Designing a minibinder against a bacterial acyltransferase

The target is an acyltransferase from Enterobacteriaceae, and the sequence used here may be a single domain of the enzyme. The binding site lies near the start of that sequence, where short, largely hydrophobic strands alternate with loops carrying glycine, proline and charged residues.

Target sequence: MEAETYIGPNCLIGPNVVIKKFAIIGPNVSVVGHDHIFDKVGVPIIYSGRPHGEAKTYIGKDAWIGAGSIILSGVNIGSGAIVAAGSVVTKNIPECTIYGGVPARFIKNRFSEDDKMKHLNLIENENLTGDYCE

The starting minibinder, 78 residues long: SDDILFVAHQTVTVREGDRSVDVSVLIQRFEDRARVTVTADGERKVYILPKDDPRYLADWYEVRDEFADLLAAEIFAQ

Backbone model:
């Protein structure tokens, strides 16, 4: 069996999701959405309905979602991005950046700009292999 | 494409009389197939459901329970 992605226990993710190769999803990660409309005067939220259409949630190649993180539906996690454990991600995360917290905020870049470009180019190789680790 | 479009990874307890076993079930749906990985009691099995299998779009909890019961039945028969 090829270890091209890892999906930890107690994850329920989808539909409306795309998880790319080499992604690592830690245990207890969820994608939450289906926000109710909440600005109708005189209408309780439970009766207000939801916006039309569900936005797709994208988890890029080589992304690492730390255990216990919550991702808002419709957010794009860039290739090579890292989400620290226990984070709440409410906005898109750029490629090869590290975010964390509640709500998640930028922590640092994973690479220099030159190494980022090199890394992203090399991980486009569909035939990449390596030793699996947990 | 090997993009994963849906995933559920859960453990269920299957019971037979006074015996029980915890079965870990990982369901991954791709554009053209679903992969169901079941693990219990040191055994691991992988099932590939092609897109035309009725279970490909079945409710994930029904798929989970079906494959958990299959592995549990093998373990209980030992």
């Amino acid at each position: 069996m090829e270890a091209e992605t890892y999906i930890g226990p107690n994850c329920l993710i989808g539909p409306n999701v795309v998880i790319k190769k080499f992604a690592i999803i830690g245990p207890n990660v969820s994608v939450v959405g289906h926000d109710h409309i909440f600005d109708k005067v005189g209408v309780p939220i439970i009766y207000s309905g939801r916006p039309h259409g569900e936005a797709k949630t994208y988890i890029g190649k080589d992304a690492w979602i730390g255990a216990g993180s919550i991702i808002l539906s419709g957010v794009n996690i860039g290739s090579g991005a890292i989400v620290a454990a226990g984070s709440v991600v409410t906005k898109n995360i750029p490629e090869c950046t590290i975010y964390g917290g509640v709500p998640a905020r930028f922590i640092k870049n994973r690479f220099s700009e030159d190494d980022k470009m090199k890394h992203l180019n090399l991980i486009e190789n569909e035939n990449l292999t390596g030793d699996y680790c947990e | 494409s090997d993009d994963i479009l849906f995933v559920a990874h859960q453990t269920v307890t299957v019971r037979e009389g006074d015996r029980s076993v915890d079965v870990s079930v990982l369901i991954q749906r791709f554009e053209d197939r679903a992969r169901v990985t079941v693990t219990a009691d040191g055994e691991r099995k992988v099932y590939i459901l092609p897109k035309d299998d009725p279970r490909y779009l079945a409710d994930w909890y029904e798929v989970r329970d079906e494959f958990a019961d299959l592995l549990a039945a093998e373990i209980f028969a030992q």

In the starting model, the binder's first strand runs along the site, with I4, V7 and H9 making backbone hydrogen bonds to the target. Nothing here has been tested at the bench, so all structures and all changes in binding are computational predictions.

A script picks the mutations, always in the binder. Each variant is built on the best design so far, called the template, and compared with it.

1. What does D2Q/I4S do to the binder's opening loop and first strand? Predicted affinity decreases sharply. In the template, D2 rests against target K21, close to the like charge of target E4, while I4 packs against target T5 and I19. The variant cannot be placed reliably on the target. Swapping a hydrophobic isoleucine for a small polar serine is a plausible cause, though the two mutations are not tested separately.

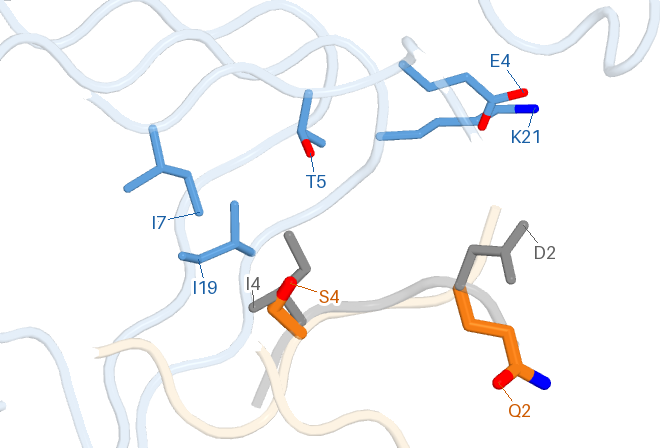
D2Q/I4S, with old side chains in gray, new ones in orange, and target E4, T5, I7, I19 and K21 in blue. Only one of the repeated predictions is pictured each time, with dashes for its possible hydrogen bonds; only those that persist from model to model count as bonds in the text.

2. How does Q28L, in the second strand, fare? The modelled interface improves, and this variant becomes the template. Glutamine and leucine both only graze target I7, so the contacts do not explain the gain. Leucine may simply be more at home beside a nonpolar neighbor.

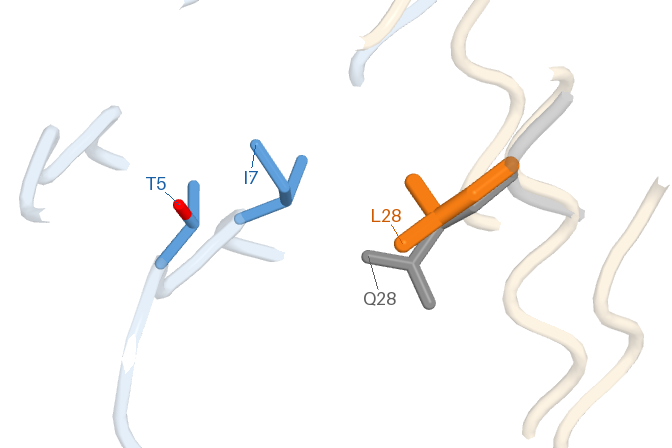
Q28L beside target T5 and I7.

3. What follows from D3N/L28K, in the opening loop and second strand? The variant underperforms badly in silico. N3 still lies against target V18 and K20, but its neutral amide cannot keep the salt bridge that D3 makes with that lysine. K28 gains a hydrogen bond to the backbone of target T5. The lost charge pair, a new charge near hydrophobic surface, or both may outweigh that bond.

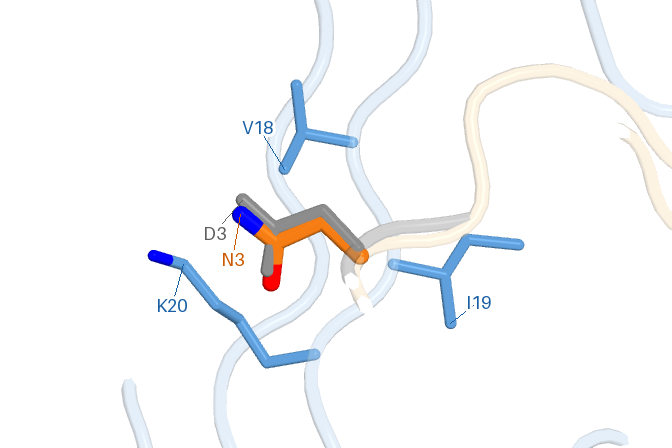
D3N with target V18, I19 and K20.

4. And A8K/W60F, which changes the first strand and the helix? The modelled interface deteriorates markedly. K8 leans on target L12, which A8 only brushes, but F60 loses the steady contact that W60 has with the same leucine. A lysine chain may be a poor substitute for that ring, although either mutation could be responsible.

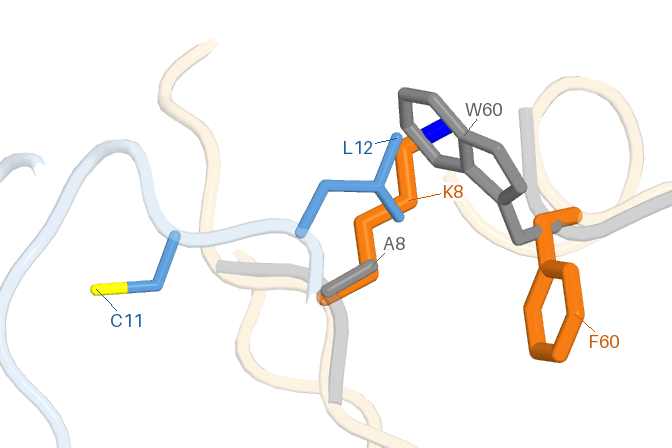
A8K/W60F near target C11 and L12.

5. Does D2E/V7L, a pair of conservative mutations, make a difference? Predicted affinity is essentially unchanged, and the template stays. In the first strand, L7 keeps valine's packing against target I7 and I13 and its backbone bond to the latter, and also reaches target C11. In the loop, binder E2 remains near target E4 but loses the packing and salt bridge that D2 makes with target K21 in this template. The effects may cancel, or both may be small.

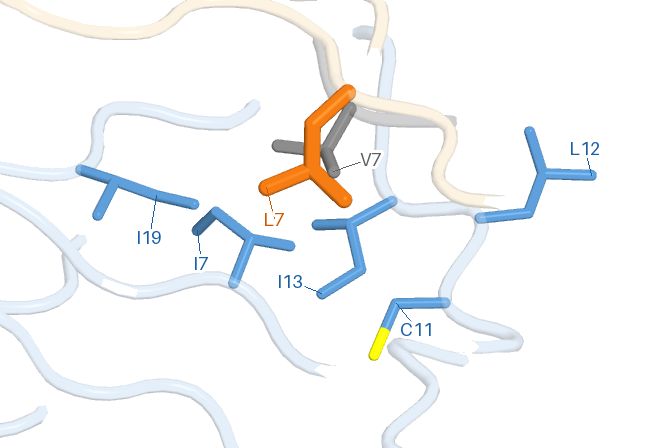
V7L among target I7, C11, L12, I13 and I19.

6. What is the effect of R35Y, in the third strand? It brings a large decrease in predicted affinity. R35 forms a salt bridge with target E2, whereas the uncharged tyrosine finds no lasting partner on the target. This lone mutation shows that the position matters in the model, most likely through the charge pair.

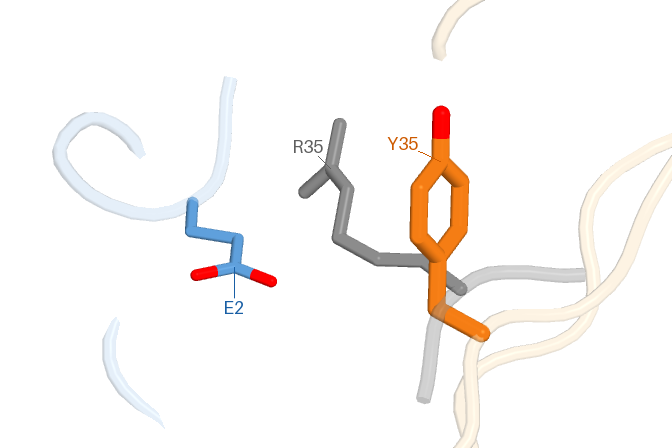
R35Y and target E2.

7. How about D3W/R35H, in the opening loop and third strand? This variant greatly underperforms the template in silico. D3 and R35 pair with target K20 and E2 respectively, and neither tryptophan nor a mostly neutral histidine supplies the matching charge. No dependable binding arrangement emerges, so the loss of both salt bridges is an inferred explanation.

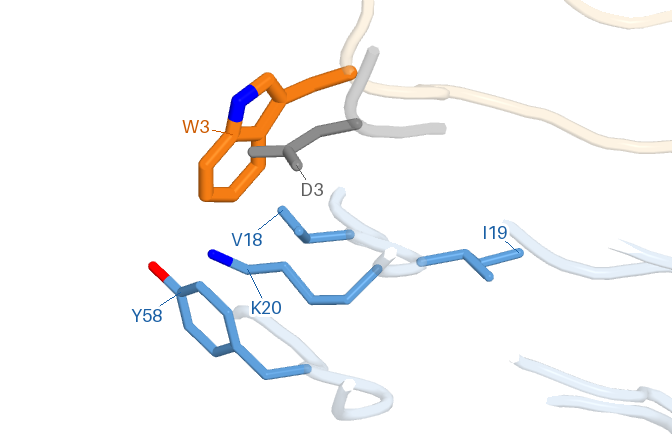
D3W with target V18, I19, K20 and Y58.

8. What happens with L5A, in the first strand? The modelled interface deteriorates. L5 sits against target V18, while alanine only skims the target from G14 to V17. A methyl group appears too short to maintain the hydrophobic contact.

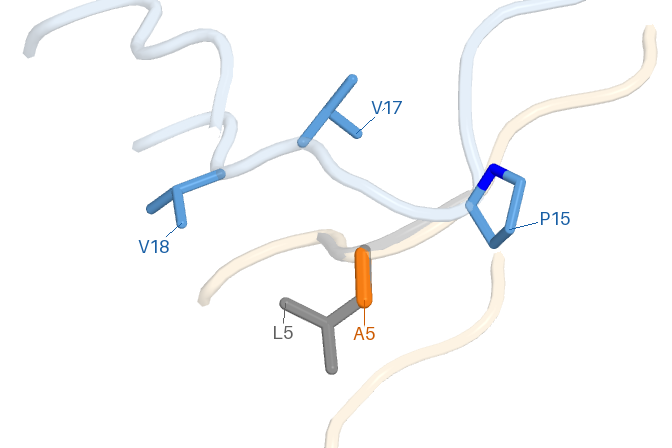
L5A next to target P15, V17 and V18.

9. Where does I4V/V7K, in the same strand, leave the design? Predicted affinity decreases steeply. In the template, I4 covers target T5 and I19, and V7 covers target I7 and I13. The variant's position on the target is uncertain. Burying a lysine between isoleucines would be costly, which makes V7K the likelier cause, but shortening I4 may contribute.

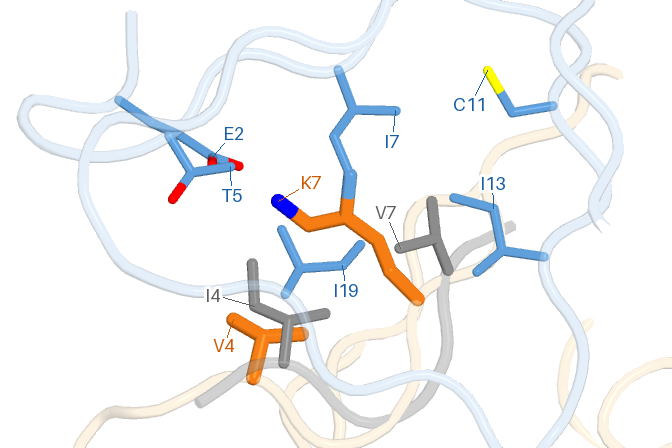
I4V/V7K with target E2, T5, I7, C11, I13 and I19.

10. What comes of changing rings in the first strand and helix with H9Y/W60H? The variant outperforms the template in silico and replaces it. Y9 keeps the backbone bonds to target N10 and C11 and the packing against target G8 and P9. It gives up histidine's hydrogen bonds to the backbone of target I7 and G8, and packs against that isoleucine instead. H60 touches target L12 just as tryptophan does. The gain cannot be assigned to either mutation alone.

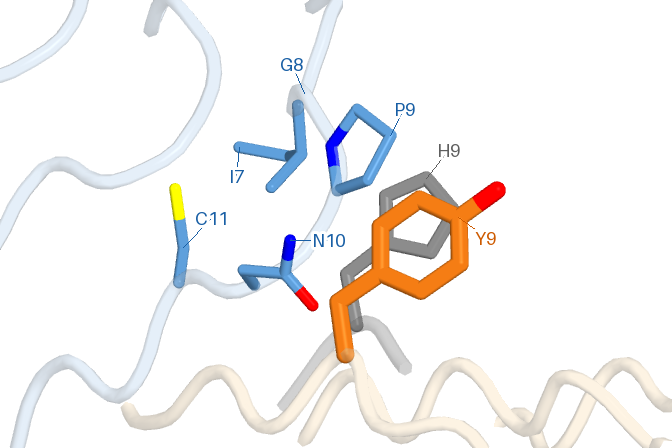
H9Y beside target I7, G8, P9, N10 and C11.

11. How does the new template respond to D3R/F6Y, in the opening loop and first strand? Its modelled interface deteriorates severely, leaving no trustworthy bound structure. Arginine puts a positive charge where D3 pairs with target K20, which could turn attraction into repulsion. Tyrosine adds a hydroxyl to a ring that fits against target L12, G14 and P15, where there may be little room for it.

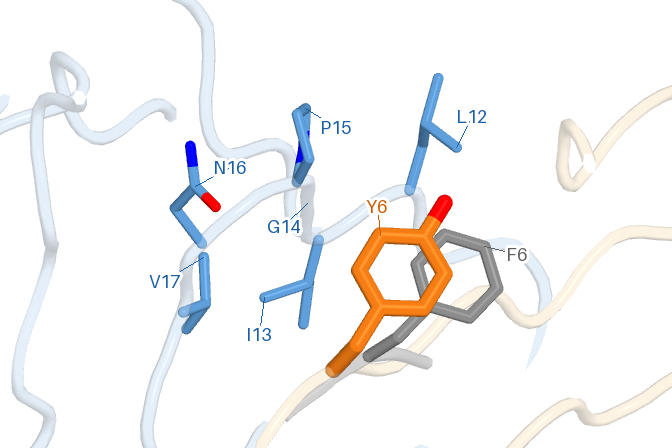
F6Y along the target stretch from L12 to V17.

12. What about V7A/Y9N, which shrinks two side chains in the first strand? Predicted affinity increases, and both mutations join the template. A7 no longer packs against target I13, but keeps its backbone bond there and still touches target I7. N9 trades tyrosine's packing against target I7 for hydrogen bonds to the backbone of target I7 and G8, a natural role for an amide. Elsewhere, D2 gains contact with target K21, while L5 loses its packing with target V18 and F6 with target P15. The strand may be settling differently, though the share of each mutation is unknown.

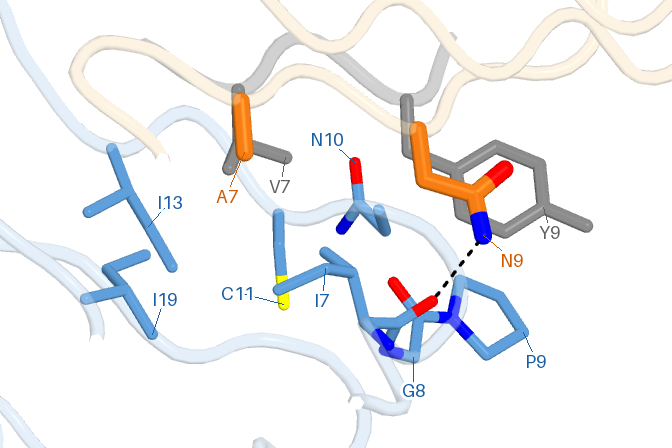
V7A/Y9N with target I7 through C11, I13 and I19.

13. Does the charge reversal E43R, in the fourth strand, matter? The variant performs about the same in silico and is not carried forward. Neither side chain consistently touches the target, which fits a position outside the interface.

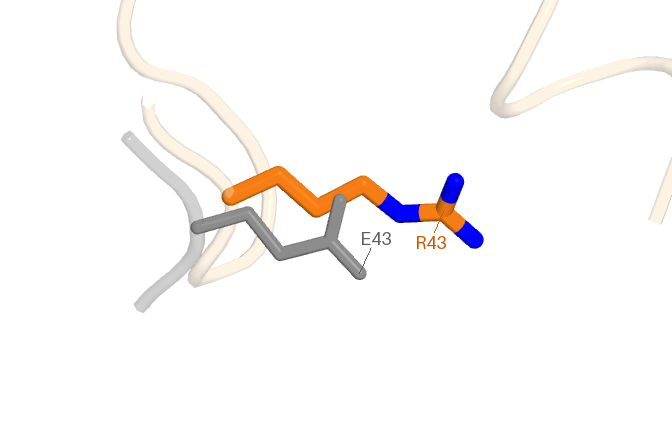
E43R, with no target residue near enough to be drawn.

14. What results from D3M/H60W, in the opening loop and helix? There is a large decrease in predicted affinity, and the binder's placement becomes unreliable. The template has D3 against target V18 and K20, and H60 against target L12. Methionine cannot form the salt bridge, and earlier templates accommodate W60, so suspicion falls mainly on D3M.

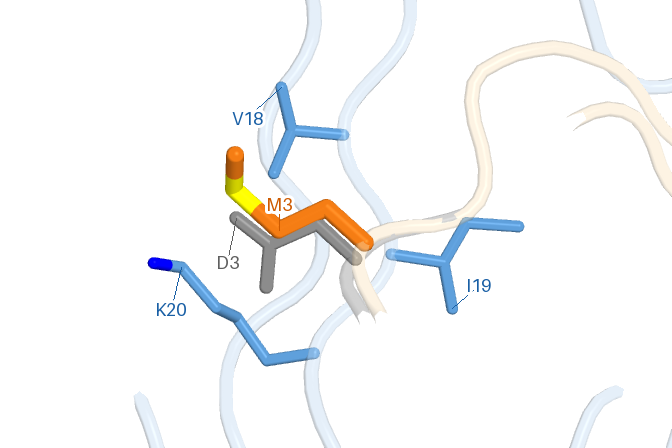
D3M near target V18, I19 and K20.

15. How does N9H/L71Q, in the first strand and helix, compare? It underperforms by a wide margin in silico. H9 reproduces the contacts of N9, and neither L71 nor Q71 steadily engages the target, yet H60 loses its hold on target L12. Perhaps the polar glutamine disturbs the packing of the helix within the binder, but contacts at the mutated positions do not explain the result.

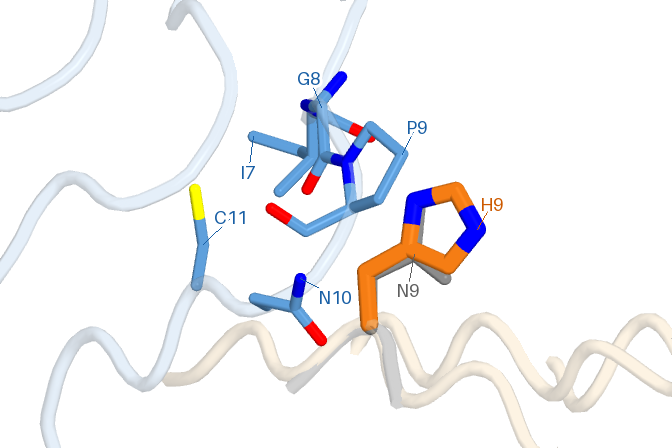
N9H with target I7, G8, P9, N10 and C11.

16. What does D2E do by itself in the opening loop? Predicted affinity holds about level, so the template is kept. D2 touches target K21 but sits near the negative charge of target E4. The longer glutamate leaves both and just brushes target I19, possibly shedding a useful contact and a repulsion together.

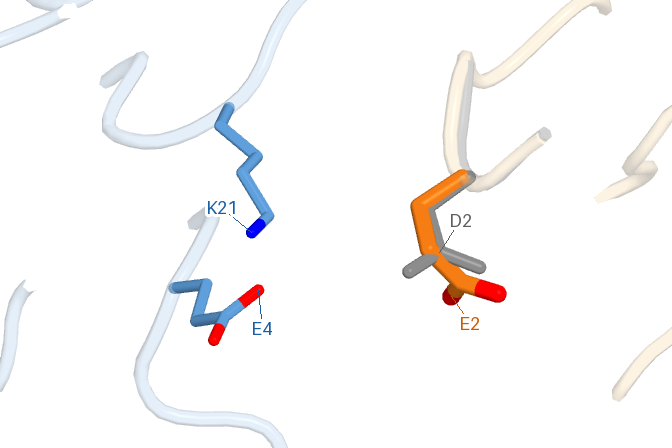
D2E with target E4 and K21.

The best design overall is variant 12, which carries V7A/H9N/Q28L/W60H relative to the start. It far outperforms the starting design in silico, and its interface is predicted with confidence.

Final sequence: SDDILFAANQTVTVREGDRSVDVSVLILRFEDRARVTVTADGERKVYILPKDDPRYLADHYEVRDEFADLLAAEIFAQ

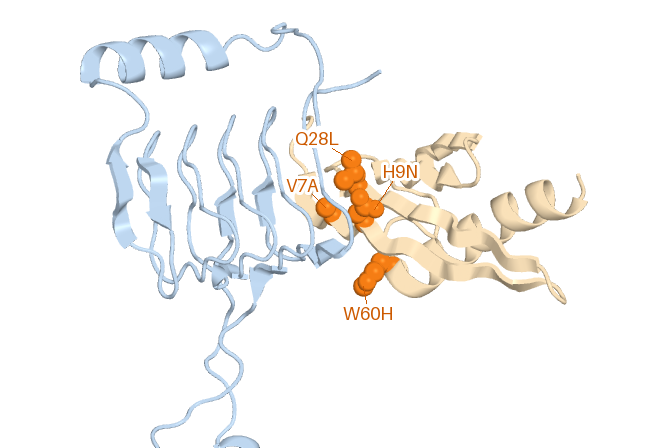
The final complex, with the target in pale blue, the binder in pale orange and side chains that differ from the start as orange spheres.

So what does this target want from a binder? The predictions favor a strand that pairs with the target's backbone, through binder position 4 to target I19, position 7 to target I13, and position 9 to target N10 and C11. Hydrophobic side chains support that pairing, with I4 against target T5 and I19, F6 against target L12 and G14, and L26 of the second strand against target I7. Position 7 accommodates alanine, valine or leucine, with alanine in the best design. Position 9 accepts histidine, tyrosine or asparagine, and the best design uses asparagine to bond to the target's loop backbone. In single mutations, leucine is favored over alanine at position 5 and over glutamine at position 28.

Around the strand, the predictions favor complementary charges, with D3 facing target K20 and arginine at position 35, although its salt bridge to target E2 appears in an earlier template and is not among the final contacts. They also favor a side chain at position 60 that stays on target L12, as histidine and tryptophan can.

The clearest mutations to avoid are R35Y and, less severely, L5A. Every variant that replaces D3 also has much lower predicted affinity, though each carries a second mutation. With the same caveat, the predictions argue against serine at position 4, lysine at positions 7, 8 or 28, tyrosine at position 6, phenylalanine at position 60, and a polar replacement for L71 in the helix.